# Shaping a minibinder against ribosomal-protein-alanine N-acetyltransferase

The binder covers a surface formed by a short helix, several strands and their neighboring loops, where aromatic and aliphatic side chains lie among polar and charged ones. This surface belongs to a ribosomal-protein-alanine N-acetyltransferase from the Terrabacteria group, and the 69-residue minibinder meets it mainly through helices 1 and 3.

Target sequence: MKVKIGDFEIRNATEDDVGEILDIDKTVFSTIWSPSFLRQQLRSEKCFHRVLNKNGMIIGHSGLMRLHDEGHITTMAIKPENQNSGLGSLLLADLCSLAIDSDLKGITLEVRVGNLKAQGLYRKFGFIPAGVRSNYYSDTGEDALIMWLTDLPNKKVIKIVESTFRNSLVQKV

Starting binder: MSIIEIFKELFKELLQEMVEEHGMPKEEAEEILREFEEKIKSKGITSEDALQKLYDEFHEKIEKKYKNR

All structures and binding outcomes here are computed, and none is measured. Each round applies one or more swaps to the best design so far.

## Helix 1 and its neighbors

What comes of E13D in helix 1 with S47V in a loop? Predicted binding is about the same, so the starting design stays. The shorter aspartate keeps both the hydrogen bond to target S44 and the salt bridge to target K46. Binder V47, like the serine, only grazes the target loop around Y136.

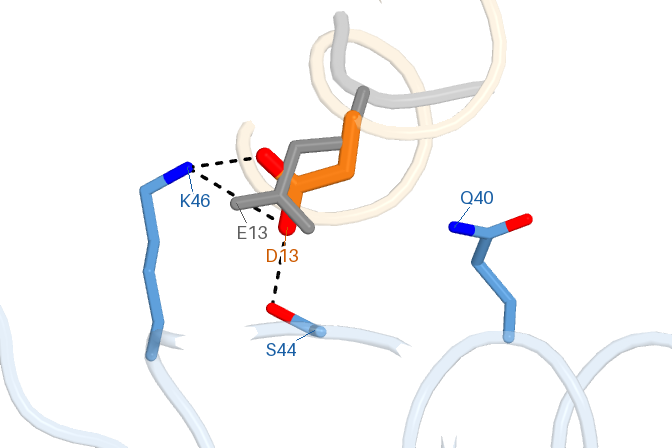
E13D beside target Q40, S44 and K46, with the old side chain gray, the new one orange and target residues blue. Dashes in these pictures mark polar contacts in a single prediction; a bond that most other predictions lack is treated as absent in the text.

How does the design fare with I6V, E9F and Q52Y? It is expected to bind about as well, and the swaps are not kept. Binder V6 still meets target M65 and H72, while F9 trades the salt bridge to target K46 for simple contact. Y52 retains target W33, S34 and F37 and adds T31. Binder E13, E48 and D56 lose polar links, so gains and losses may cancel.

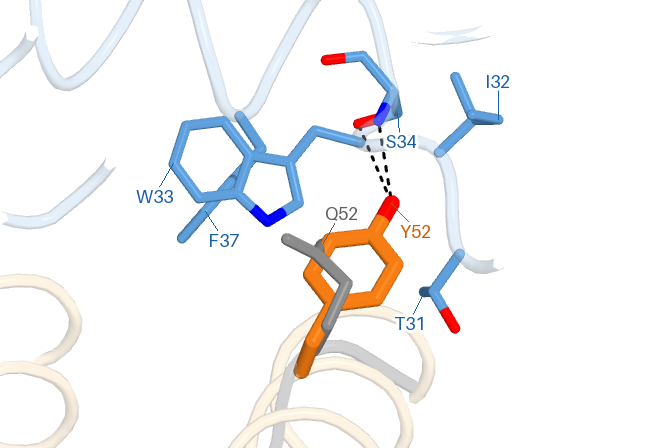
Q52Y among target T31, W33, S34 and F37.

What do I3E, L14N and Y55I do together? The result is expected to be a far weaker binder and is dropped. Binder I3 rests against target Y136; glutamate hydrogen-bonds to that tyrosine but brings negative charge close to target E110. Binder N14 meets target Q40, and I55 keeps target F37. Repulsion is a plausible cause, though no swap is isolated.

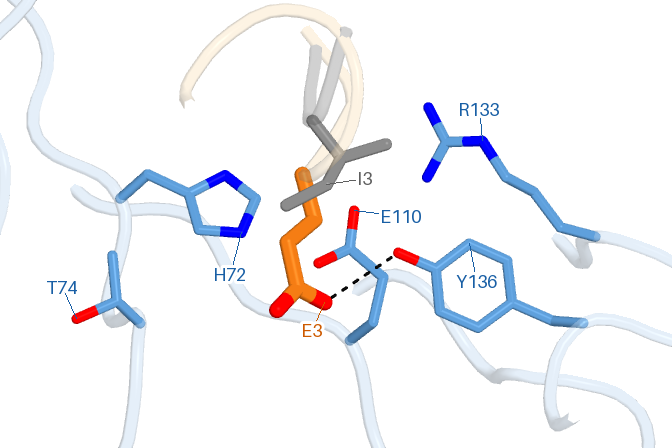
I3E near target H72, E110, R133 and Y136.

What about E13T alone? This is expected to be a weaker binder, so E13 stays. Threonine loses the bonds to target S44 and K46, and new contacts from binder L14 and E17 to target Q40 do not compensate. Since aspartate is tolerated, the acidic group probably matters more than glutamate's full length.

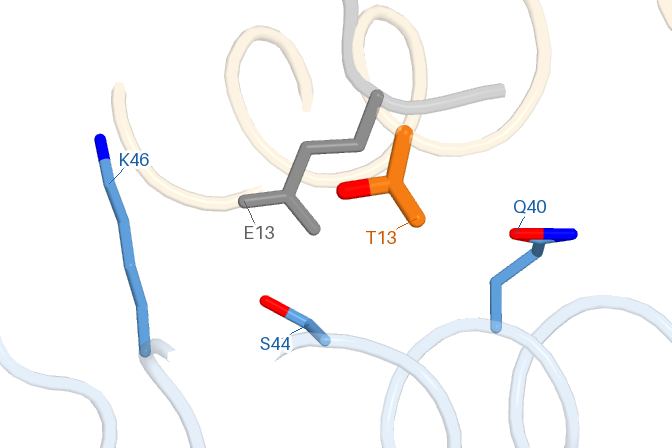
E13T with target Q40, S44 and K46.

Where does pairing L10S with E48L lead? The pair is expected to give a weaker binder and is set aside. Binder L10 nestles among target F37, Q40, Q41 and M65, whereas the small serine only touches F37 and hydrogen-bonds to Q41. In helix 3, L48 gives up the hydrogen bond to target W33 for contact and a backbone bond with target Y136. Binder E13 also loses its salt bridge. Either swap could be responsible.

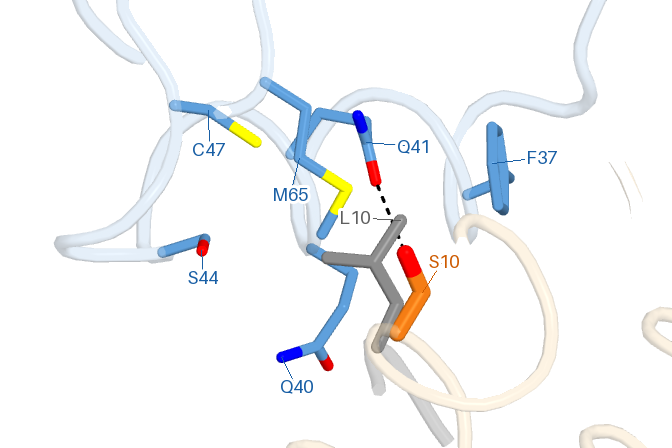
L10S amid target F37, Q40, Q41 and M65.

How does helix 1 take I6V, E13N and L14P? A weaker binder is expected, and none is retained. V6 preserves the isoleucine's contacts, but neutral N13 loses the bonds to target S44 and K46. P14 touches target Q40, yet proline tends to distort helices, which may explain why binder E17 loses its salt bridge to target R43.

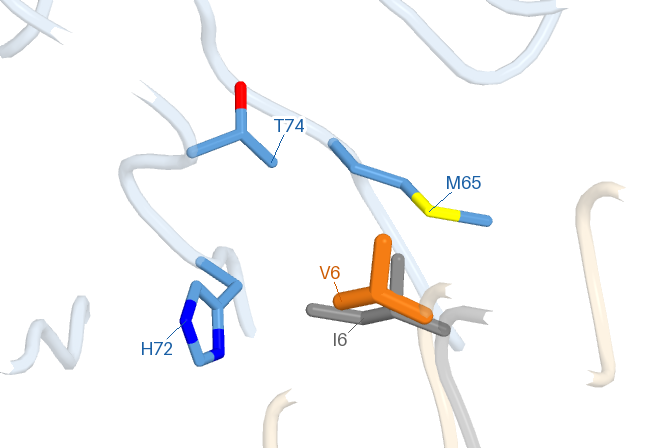
I6V next to target M65, H72 and T74.

What follows from I3S, E13R and E48S? This design is expected to be a far weaker binder and is discarded. It cannot be placed reliably on the target, so its contacts are unknown. The original side chains engage target Y136, S44, K46 and W33, and arginine near K46 might add repulsion, but that is conjecture.

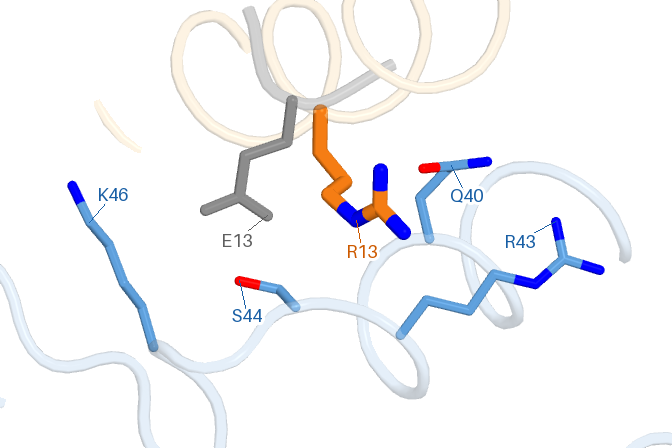
E13R with target Q40, R43, S44 and K46.

## Around target W33 and F37

What happens when helix 3 receives Q52M, Y55F and H59M? The variant is expected to be a weaker binder, leaving the starting design in place. Binder Q52 lies against target W33 and F37 and hydrogen-bonds to S34; methionine keeps only W33. F55 still meets target F37, and M59 settles against target S36. The losses at position 52 may matter, though binder M1 also loses contacts.

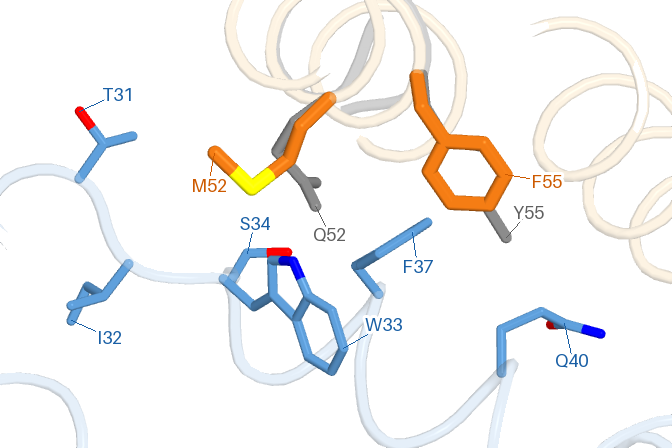
Q52M and Y55F facing target W33, S34 and F37.

And S2R combined with Q52L? This is expected to be a stronger binder and becomes the best design so far. Binder S2 only skims target R133, while arginine reaches target L67 and forms a salt bridge with E70. L52 gives up the hydrogen bond to target S34 but lays a nonpolar side chain against both W33 and F37. Either swap or both may supply the gain, and both carry forward.

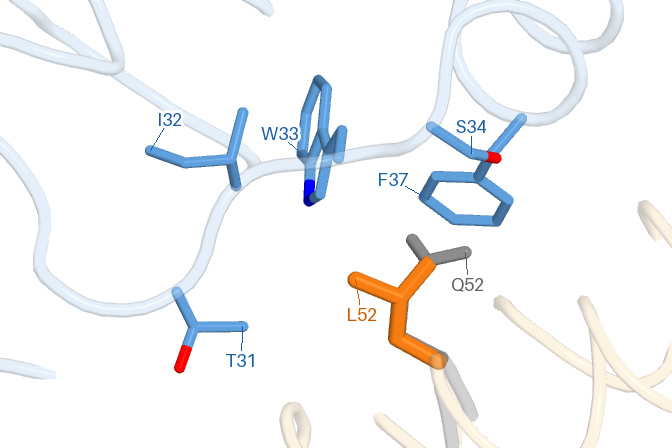
Q52L beside target W33, S34 and F37.

How does the charge reversal E48K turn out? It is expected to make a weaker binder, so E48 remains. Lysine lies against target Y136 but cannot accept a hydrogen bond from target W33 as glutamate can, a likely cost. The bond from binder E17 to target Q40 also disappears.

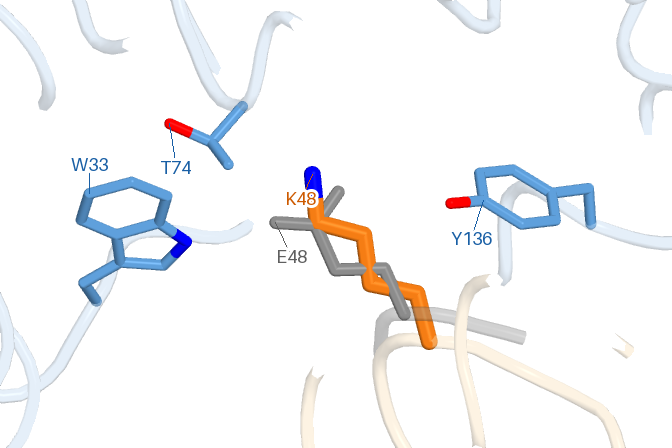
E48K near target W33, T74 and Y136.

What is the effect of D49N in helix 3? Expected binding is essentially unchanged, and the swap is not adopted. Asparagine stays against target T31 but loses the hydrogen bonds to T31 and S138, suggesting that they contribute little.

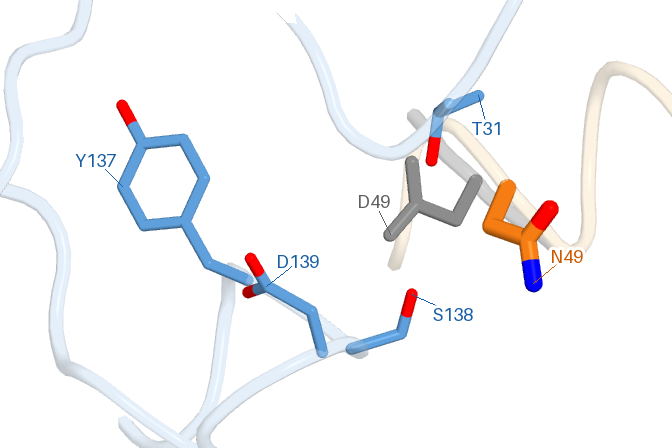
D49N alongside target T31, S138 and D139.

## Along the target helix

What does L14F do in helix 1? The design is expected to be a stronger binder, and F14 joins the best design so far. Both leucine and phenylalanine only brush target Q40, so the contacts do not explain the gain.

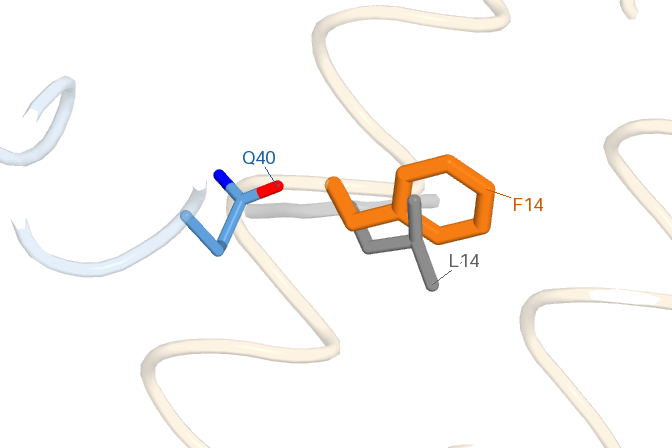
L14F next to target Q40.

How do E17D and S47I compare with that design? They are expected to leave binding about level and are not carried forward. Binder D17 keeps the hydrogen bond to target Q40 and the salt bridge to R43, so a shorter acid appears sufficient. I47 sits more fully against target Y136 than serine does, without a net benefit.

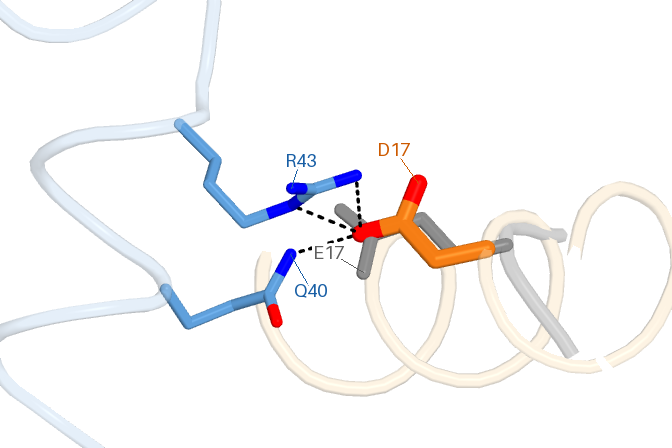
E17D facing target Q40 and R43.

What results from E9Q, L52I and H59T? A far weaker binder is expected, and all three are dropped. Binder Q9 still touches target K46 and M65 but forms no salt bridge. I52 keeps target W33 and loses F37, perhaps because isoleucine branches closer to the backbone, while T59 largely withdraws from target S36. The cost cannot be assigned to one swap.

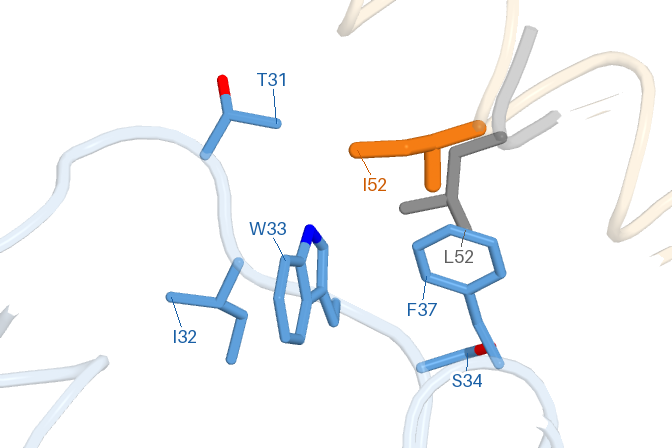
L52I with target W33, S34 and F37.

## The target's loops and strands

How does E48T fare? It is expected to yield a weaker binder and is not kept. Threonine hydrogen-bonds to target Y136 instead of W33, and binder E5 loses its bond to target H68. As with lysine, contact with Y136 seems a poor substitute for glutamate's reach to W33.

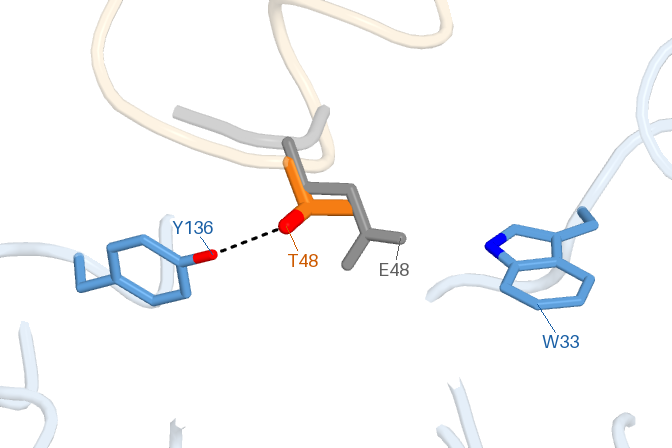
E48T near target W33 and Y136.

What comes of E5D, E13K and E48R? The combination is expected to be a weaker binder, so the best design so far stands. The shorter D5 loses the bond to target H68 and most contact with L67. K13 loses the bond to target S44, and R48 leans on target W33 and Y136 without the W33 hydrogen bond. This fits the single swaps at positions 13 and 48, though each share is unknown.

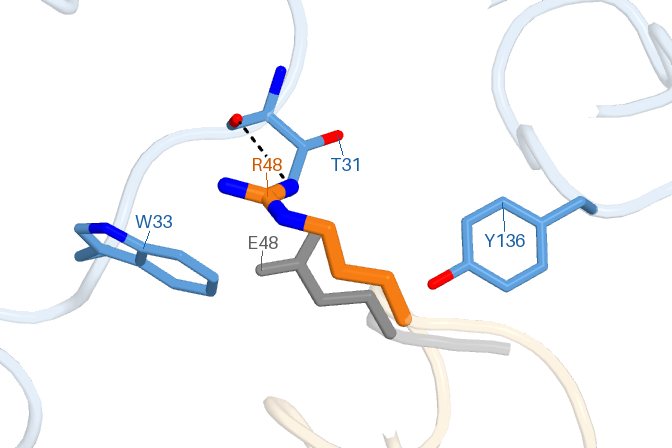
E48R among target T31, W33 and Y136.

Where do E9I, S47T and D49A take the design? It is expected to be a stronger binder, and all three are kept. Binder I9 gives up the salt bridge but stays against target K46 and M65, whose nonpolar portions may suit it. T47 rests on target Y136, which serine only grazes, while A49 retreats from target T31 and S138. Binder R2 also gains target W148. No swap earns the credit alone.

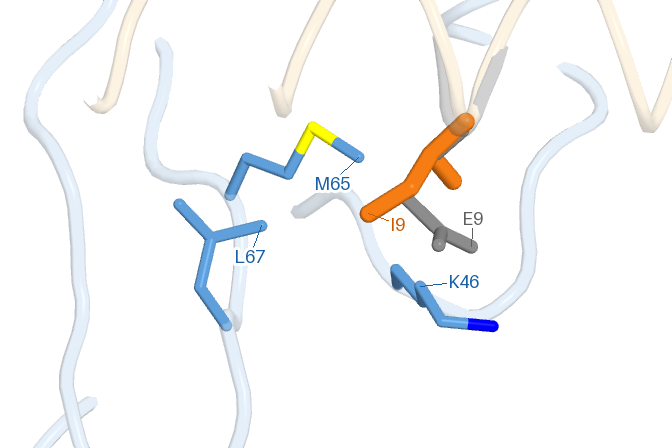
E9I beside target K46, M65 and L67.

## The whole interface

The overall best design carries S2R, E9I, L14F, S47T, D49A and Q52L. It is expected to be a far stronger binder than the start, and its interface is predicted with confidence.

Final binder: MRIIEIFKILFKEFLQEMVEEHGMPKEEAEEILREFEEKIKSKGITTEAALLKLYDEFHEKIEKKYKNR

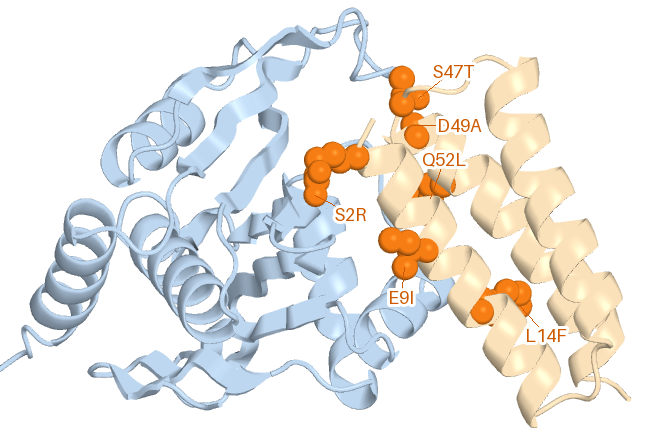
The final complex, with the target pale blue, the binder pale orange and side chains that differ from the start as orange spheres.

The predictions favor a nonpolar center: binder I6, I9 and L10 around target M65, binder F7, L10 and Y55 against target F37, and binder L52 spanning target W33 and F37. At the edges, binder R2 pairs with target E70, while I3 and T47 meet target Y136. Support for these choices comes from contacts and grouped swaps. Phenylalanine at position 14 is favored by itself, for an unclear reason.

The clearest polar preferences are an acid at binder position 13, facing target S44 and K46, and glutamate at 48, facing target W33. Either acid appears to serve at 17, opposite target R43, while positions 9 and 49 need no charge.

The predictions disfavor threonine at 13 and lysine or threonine at 48. With less certainty, because the swaps come in groups, they also argue against an acid at 3 near target E110, a small polar residue at 10, a positive charge at 13, proline within helix 1, and side chains at 52 that lose touch with target F37.